The target is a Sphingobacterium protein containing an Activator of Hsp90 ATPase homologue 1/2-like C-terminal domain. Its site is a largely hydrophobic stretch of β-strands, bordered by a helix and by loops carrying acidic residues.

Target sequence: MKHKDQPVKKLVSVILVEKQLADVWKYWNDADAIMQWNIPFDDWHCPAAGIDFREGGMFNFRMEQKNSREGFDYVGVYDEIIWMESIESNSGGRKCIVEFQAIDNNTIIRETFDPDPFTSLDLQQSFTDGVLLSFKKFIENKSL

Starting minibinder, 67 residues: RRASRRTVRIQKRIIRKLLAESGNENAEEILEEAERRIEEAAEAGASEEELVLVLANVLAWIEENTQ

Folding the sequences together gives this model.
């Protein structure tokens, strides 16, 4: 124990998406798209997503393993939305910040979050990395 | 399938631009290490998808080392 409260160690996941920021922002915050890309591992899916995309609005994502009803609801509140820059949310007292940075015609997405204390850090890191990779595959395959 | 040299060049360019925009006083040392990791993976025969993951790890490492 330290003399002062140490900030909870945060996990960081980053990915380069080869699409412009406007497209990334649109599909990151679209409920129908979320159901298609919010996939951490090949044997998972997101069968339901609801969002009220405004500061103070709530979101709910149902995450399930395929061929089973095993899963969980990820529920939270949007605390701050800076248009096309960042989204801060809170789920059960744990903060998540997603930042979007345009670089050339690409976007860097950086997700920084407070880990759940009851799940291994490695699993949470893999889950988040998998979702970001799935988003990248989703949006880059939507090329017209 | 082994990733193309174009992919490696694009990844290095993105990292260089990211670090140049950061203003970090250690940017040169960070860039050299980041590029070394990408080159090492490419020389080991990494596929395009494997280099995507290598870049993701490098970007996360950069974030941790620019705080």
């Amino acid at each position: 124990m330290k003399h002062k409260d140490q900030p909870v160690k945060k996990l960081v996941s980053v990915i380069l998406v080869e699409k412009q920021l406007a497209d990334v922002w649109k599909y990151w915050n679209d409920a129908d798209a979320i159901m298609q890309w919010n996939i951490p591992f090949d044997d998972w899916h997101c069968p339901a997503a609801g969002i009220d995309f405004r500061e103070g609005g709530m979101f709910n994502f149902r995450m399930e393993q395929k061929n089973s009803r095993e899963g969980f609801d990820y529920v939270g509140v949007y605390d701050e939305i800076i248009w096309m820059e960042s989204i801060e949310s809170n789920s059960g007292g744990r903060k998540c910040i997603v930042e979007f940075q345009a670089i050339d015609n690409n976007t860097i997405i950086r997700e920084t979050f407070d880990p759940d204390p009851f799940t291994s850090l490695d699993l949470q890191q893999s889950f988040t990395d998998g979702v970001l990779l799935s988003f990248k595959k989703f949006i880059e395959n939507k090329s017209l | 399938r082994r990733a193309s040299r174009r992919t490696v060049r694009i990844q290095k360019r993105i990292i260089r631009k990211l670090l140049a925009e950061s203003g970090n006083e250690n940017a040169e040392e960070i860039l050299e290490e980041a590029e070394r990791r990408i080159e090492e993976a490419a020389e080991a025969g990494a596929s395009e998808e494997e280099l995507v993951l290598v870049l993701a790890n490098v970007l996360a490492w950069i974030e941790e080392n620019t705080q």

The binder's first helix lays Ile14 and Leu18 over target Leu16, Ile103 and Ile108. Its third helix runs past target Val12, Val14 and Leu133, with salt bridges to target Lys137 at one end and Arg110 at the other.

All structures and outcomes here come from a model's prediction of the interface, with nothing measured in an assay. Each mutant is made from the reference, the best design so far, and compared with it.

## Arg13Glu and Lys17Met

Binder Arg13 and Lys17 both form salt bridges with target Asp104, and the lysine also leans on target Ile103. With both replaced, predicted affinity is far lower, and the binder cannot be placed reliably. Removing two positive charges and setting a carboxylate beside the aspartate probably turns attraction into repulsion.

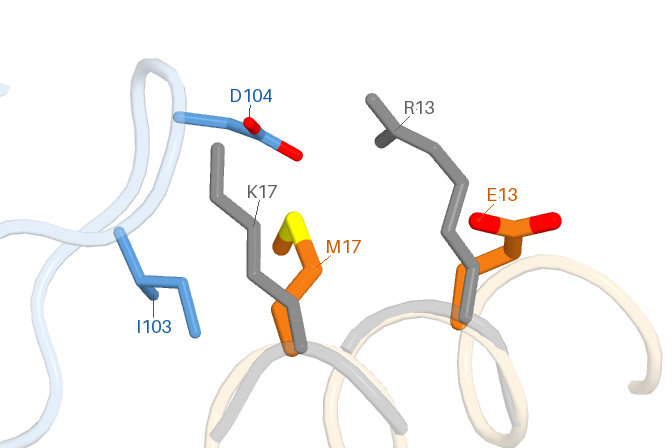
Arg13Glu and Lys17Met overlaid on the earlier pose by target Ile103 and Asp104, with old side chains gray, new ones orange and target residues blue. In every panel, a dashed line is a polar contact in that particular model; some don't hold up in repeat predictions, and the text doesn't count them.

## Ala56Phe and Glu63Ala

In the third helix, Ala56 grazes target Val14, while Glu63 touches target Val12 and pairs with Arg110. This mutant comes out far behind in the prediction, with no dependable binding mode. The phenyl ring may be too bulky, the lost salt bridge may matter, or both.

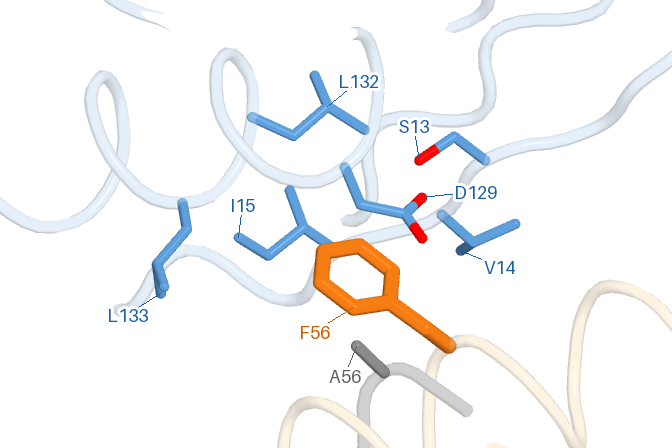
Ala56Phe among target Val14, Ile15, Asp129 and Leu133.

## Glu21Arg and Glu49Asp

Binder Glu21 scarcely reaches target Gln101, and Glu49 pairs with target Lys137. Predicted affinity is higher, and this becomes the reference. Arg21 hydrogen-bonds to the backbone of target Ala102 and lies against Ile103. Asp49 keeps the salt bridge, and both it and binder Val52 now touch target Leu133. Arginine's reach and hydrogen-bond donors plausibly suit the exposed backbone, though either mutation could be responsible.

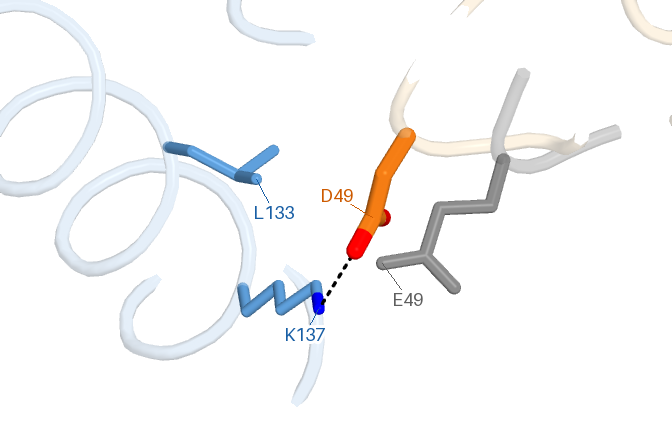
Glu49Asp beside target Leu133 and Lys137.

## Ala56Glu and Glu63Arg

In the new reference, Ala56 rests on target Val14 and Glu63 still pairs with target Arg110. The prediction puts the mutant far behind and gives no trustworthy complex. A carboxylate against a hydrophobic strand and an arginine facing another arginine are both likely liabilities.

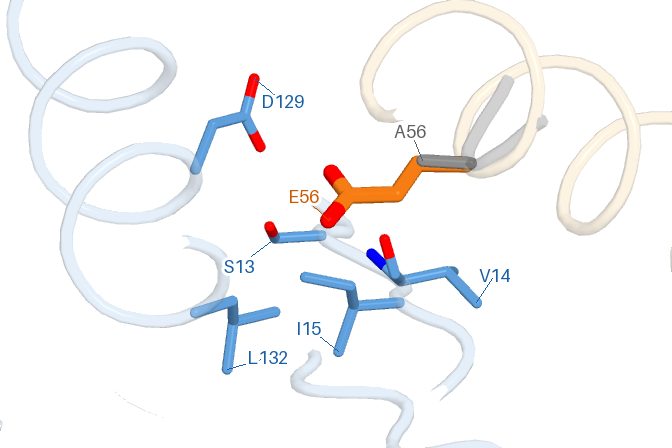
Ala56Glu overlaid on the earlier pose, near target Val14, Ile15 and Asp129.

## Leu59Glu and Glu63Gly

Binder Leu59 covers target Val14 and Ile108, one turn from the Glu63 salt bridge. Predicted affinity is much lower, and the binder's placement is uncertain. I suspect the cost of burying a charge where leucine sat, while glycine both gives up the ion pair and tends to loosen a helix.

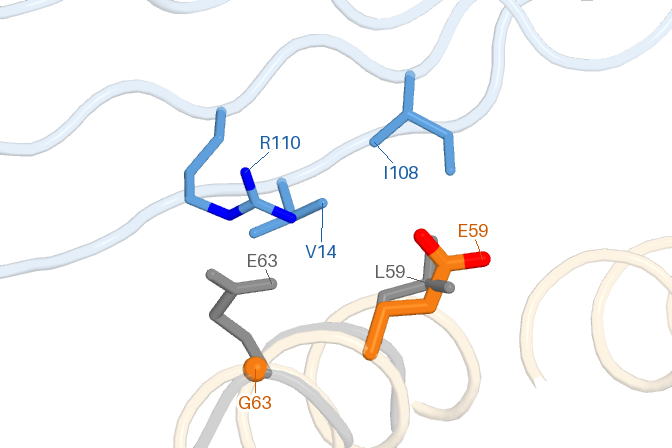
Leu59Glu and Glu63Gly overlaid on the earlier pose, with target Val14, Ile108 and Arg110.

## Ala56Ser and Ala60Arg

Both binder alanines face target Val14, Ala56 closely and Ala60 only marginally. The pair comes out far ahead in the prediction and is carried forward. Ser56 hydrogen-bonds to that valine's backbone, while Arg60 reaches target Val12 and forms a salt bridge with Asp129. Serine seems small enough to fit where phenylalanine and glutamate may not, and a longer residue at 60 covers more of the strand. Their shares cannot be separated.

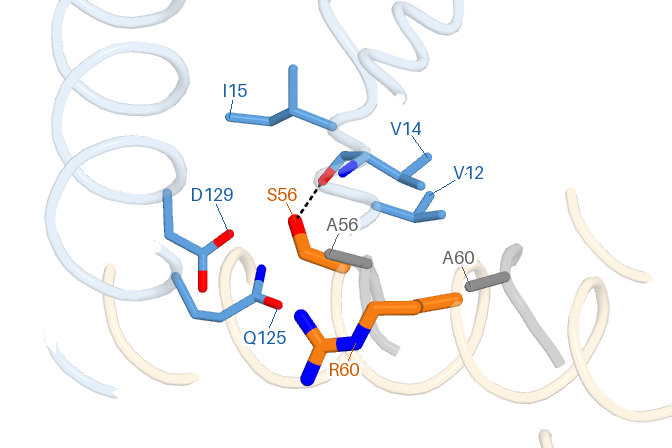
Ala56Ser and Ala60Arg with target Val12, Val14 and Asp129.

## Arg60Phe and Glu63Tyr

Aromatic rings replace the binder's charged partners for target Asp129 and Arg110. Predicted affinity is essentially unchanged, so the reference stays. Phe60 sits on target Val12 and Tyr63 against target Arg110. Both salt bridges go, as does the distant one between binder Arg13 and target Asp104. Ring packing may compensate, which suggests that none of these ion pairs is indispensable.

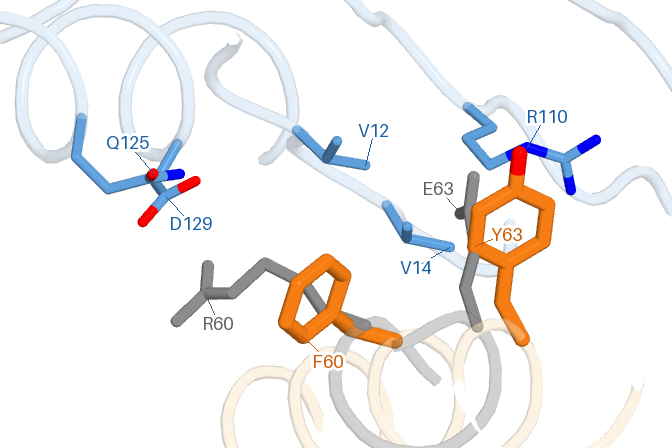
Arg60Phe and Glu63Tyr with target Val12, Arg110 and Asp129.

## Arg6Ile and Leu18Phe

In the first helix, Arg6 brushes target Glu18, and Leu18 nestles against target Ile103 and Ile108. Here predicted affinity is far lower. Ile6 makes no lasting contact, while Phe18 keeps both isoleucines and adds target Gln101. The contacts alone don't explain the drop; the ring may fit poorly, or the positive charge near the target's glutamate may be missed.

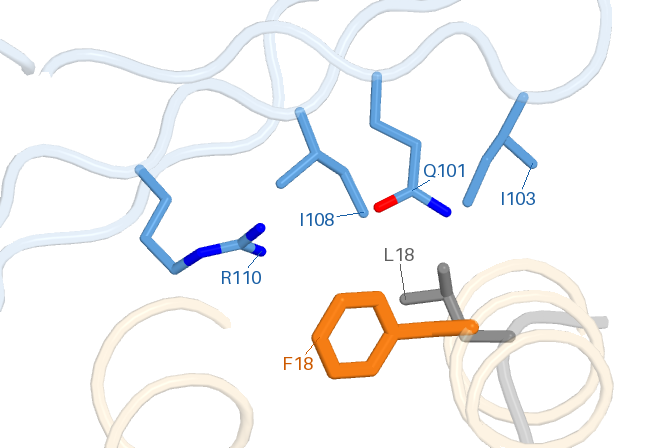
Leu18Phe against target Gln101, Ile103 and Ile108.

## Arg60Leu and Glu63Asp

Binder Arg60 spans target Val12 and Asp129, and Glu63 lies along target Arg110, pairing with its charge. The mutant comes out ahead in the prediction and takes over as the reference. Leu60 trades a salt bridge for contact with both target Val12 and Val14, and Asp63 retains its ion pair. Binder Ser56 also settles onto target Val14, and binder Ile14 onto target Asn106. Shorter side chains may let the helices seat more closely.

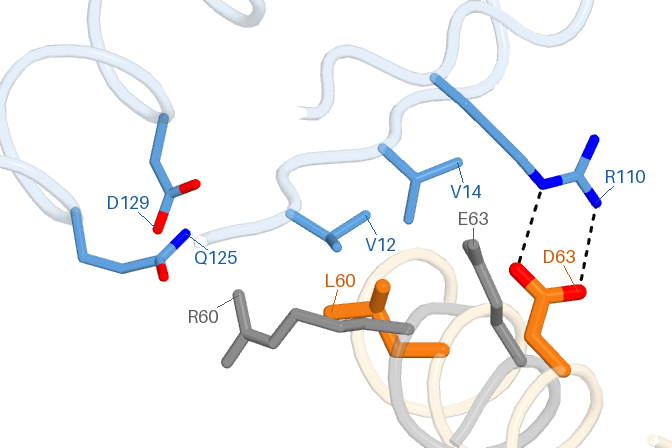
Arg60Leu and Glu63Asp with target Val12, Val14 and Arg110.

## Arg21Tyr and Val52Tyr

Binder Arg21 engages the target's Ala102 backbone and Ile103, while Val52 sits among target Ile15, Leu133 and Lys136. Two tyrosines leave the design far behind in the prediction. Tyr21 finds no steady partner. Tyr52 keeps target Lys136 and hydrogen-bonds to Glu18, but leaves the two hydrophobic residues. Binder Ile10 and Ile14 also lose touch with target Glu18 and Asn106, respectively, so the first helix may be displaced.

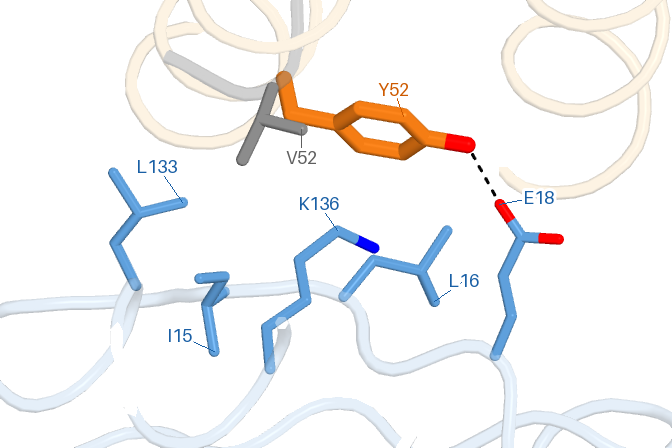
Val52Tyr near target Ile15, Glu18, Leu133 and Lys136.

## Ile14Thr and Leu60Met

Binder Ile14 touches target Leu16, Ile103 and Asn106, and Leu60 covers target Val12 and Val14. The prediction is about level, and neither mutation is kept. Met60 reaches the same valines, but Thr14 holds only target Leu16, and binder Arg21 and Ser56 lose some packing. The thinner contacts don't account for this tolerance.

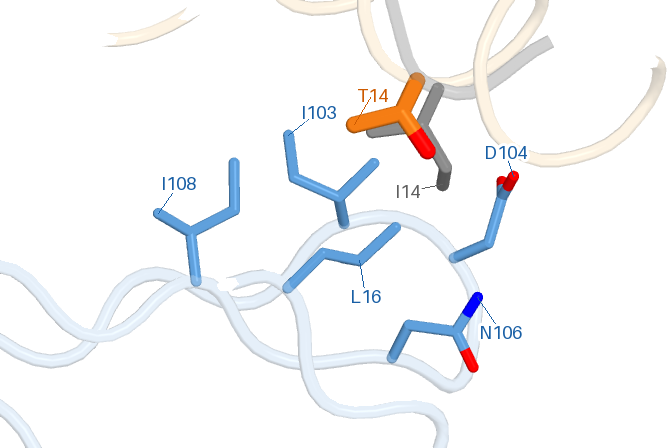
Ile14Thr beside target Leu16, Ile103 and Asn106.

## Ile14Leu and Asp49Asn

The same isoleucine changes, now with binder Asp49, the partner of target Lys137. Predicted affinity is much lower. Leu14 still meets target Leu16 and Ile103, but neutral Asn49 has no persistent contact. The lost salt bridge is the simplest explanation, although leucine also lacks the β-branched shape that isoleucine and threonine share.

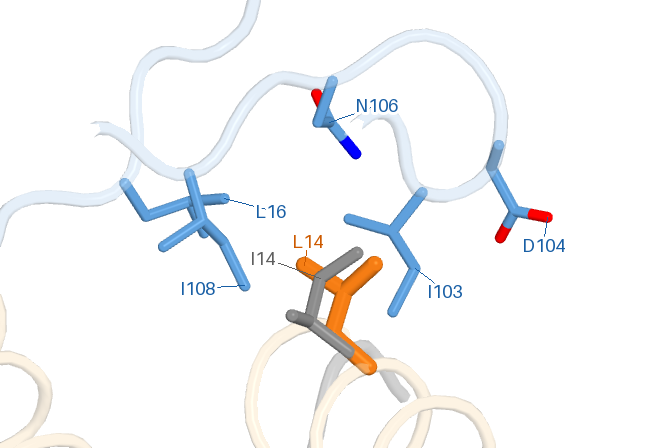
Ile14Leu beside target Leu16, Ile103 and Asn106.

## Ile10Leu and Ile14Val

Binder Ile10 rests against target Glu18, one turn from where Ile14 meets target Leu16, Ile103 and Asn106. This combination has higher predicted affinity and becomes the reference. Leu10 keeps the glutamate contact, and binder Val14 keeps the two hydrophobic partners while releasing the asparagine. No new contact explains the gain; a subtly better fit or leucine's greater helix propensity might.

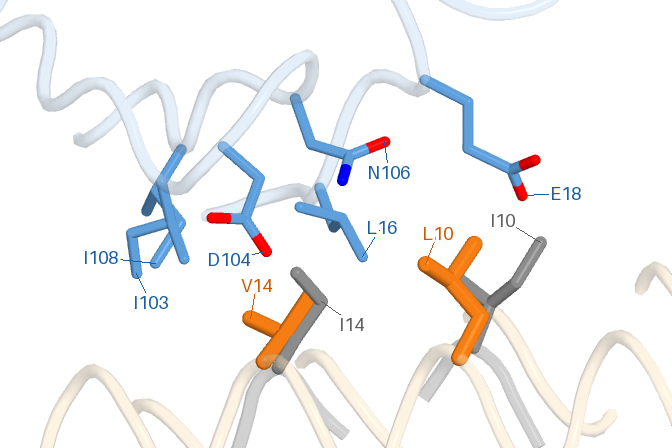
Ile10Leu and Ile14Val with target Leu16, Glu18 and Ile103.

## Arg13Lys and Leu60Arg

Binder Arg13 pairs with target Asp104, and Leu60 lies over target Val12 and Val14. Predicted affinity hardly moves, leaving the reference in place. Lys13 preserves the salt bridge, and Arg60 touches both valines while regaining target Asp129. Either base apparently serves at 13, and arginine's aliphatic stem seems able to stand in for leucine.

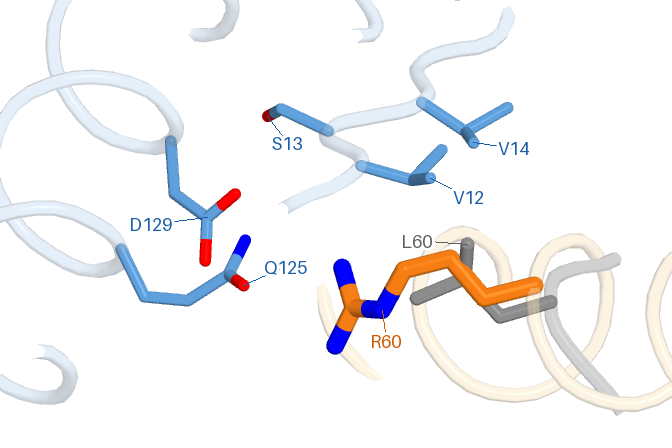
Leu60Arg with target Val12, Val14 and Asp129.

## Arg9Lys and Val52Thr

Binder Arg9 has no regular partner, whereas Val52 contacts target Ile15 and Lys136. The mutant roughly ties in the prediction and is not adopted. Lys9 stays free, and Thr52 keeps both contacts and adds target Leu133. Threonine has nearly valine's shape, so size may matter more here than strict hydrophobicity.

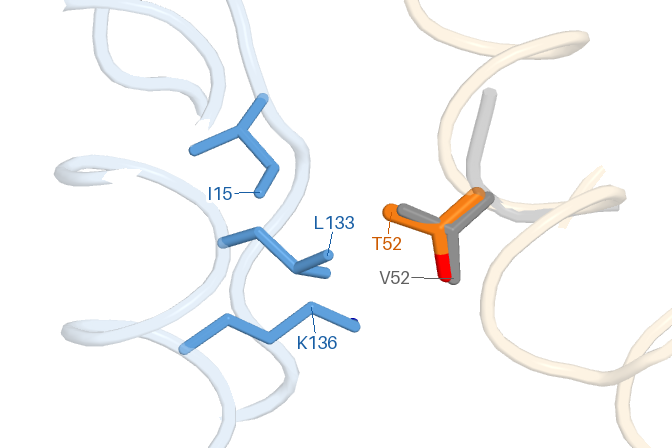
Val52Thr among target Ile15, Leu133 and Lys136.

## Leu53Arg and Leu60Arg

Binder Leu53, which began on target Leu133, has no stable contact in this reference, and Leu60 still covers the target's two valines. Predicted affinity stays about the same, as does the reference. Arg53 engages nothing, while Arg60 again contacts the valines and target Asp129. Arginine and leucine look interchangeable at 60, hinting that Glu63Asp contributed to the earlier gain alongside Arg60Leu.

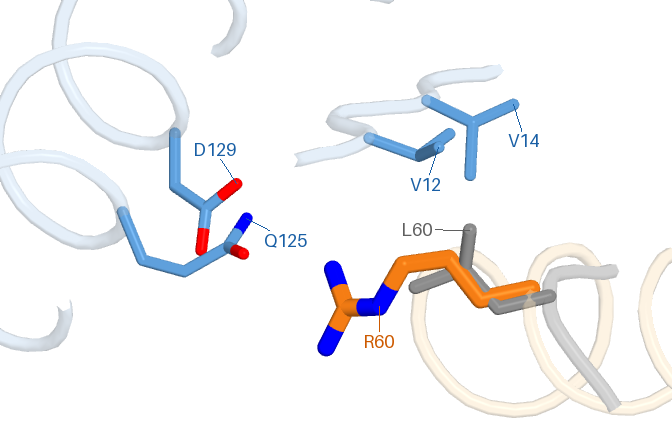
Leu60Arg near target Val12, Val14, Gln125 and Asp129.

## Leu10Ala and Val14Ile

Binder Leu10 leans on target Glu18, and binder Val14 on target Leu16 and Ile103. The mutant comes out behind in the prediction. Ile14 has the same partners as valine, but Ala10 falls out of contact. Binder Arg6 loses a salt bridge to target Glu18 and Arg21 slips off target Ile103, though Val52 gains target Leu133. A larger residue at 10 probably helps seat the first helix, but the return to isoleucine may also cost something.

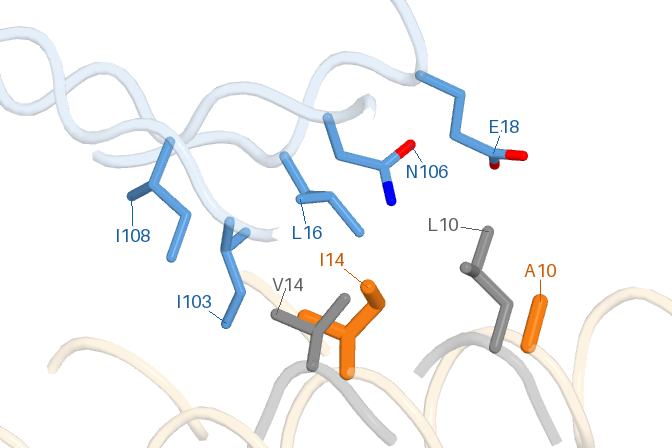
Leu10Ala and Val14Ile with target Leu16, Glu18 and Ile103.

## The resulting design and the target's preferences

The best design is the Ile10Leu and Ile14Val mutant, which also carries Glu21Arg, Glu49Asp, Ala56Ser, Ala60Leu and Glu63Asp relative to the start. Its predicted affinity is far higher than the starting design's, and its interface is modelled with confidence.

Final sequence: RRASRRTVRLQKRVIRKLLARSGNENAEEILEEAERRIEEAAEAGASEDELVLVLSNVLLWIDENTQ

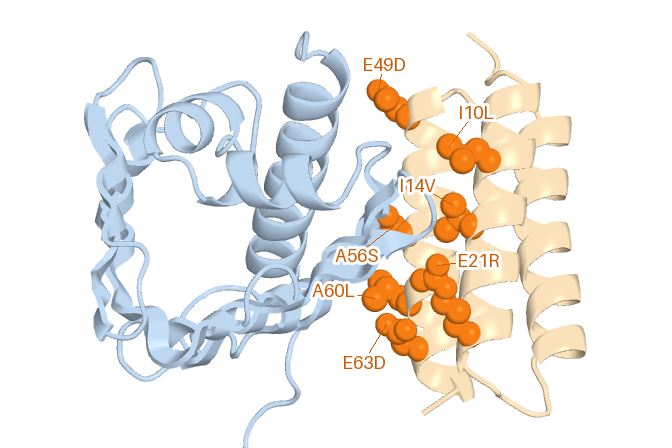
The final complex, with the target pale blue, the binder pale orange and side chains that differ from the start as orange spheres.

Because the mutations come in pairs, preferences at single positions remain inferences. The predictions favor an aliphatic centre, with binder Val14, Leu18, Leu55 and Leu59 covering target Val14, Leu16, Ile103 and Ile108. They favor compact, β-branched residues at binder positions 14 and 52, leucine at 10, and a small serine at 56 that can hydrogen-bond to the target backbone. Position 60 accepts several side chains long enough to reach target Val12.

Around that centre, the predictions favor complementary charges: binder Arg6 near target Glu18, bases at 13 and 17 for target Asp104, and acids at 49 and 63 for target Lys137 and Arg110, although tyrosine is tolerated at 63 in one pairing. Arginine at binder position 21 adds a hydrogen bond to the backbone of target Ala102. The changes to avoid, each part of a mutant with far lower predicted affinity, are aromatic rings at binder positions 18, 21, 52 and 56, carboxylates at 56 and 59, and removal of the charges at 13 and 17 together or at 49. The same goes for alanine, glycine or arginine at 63.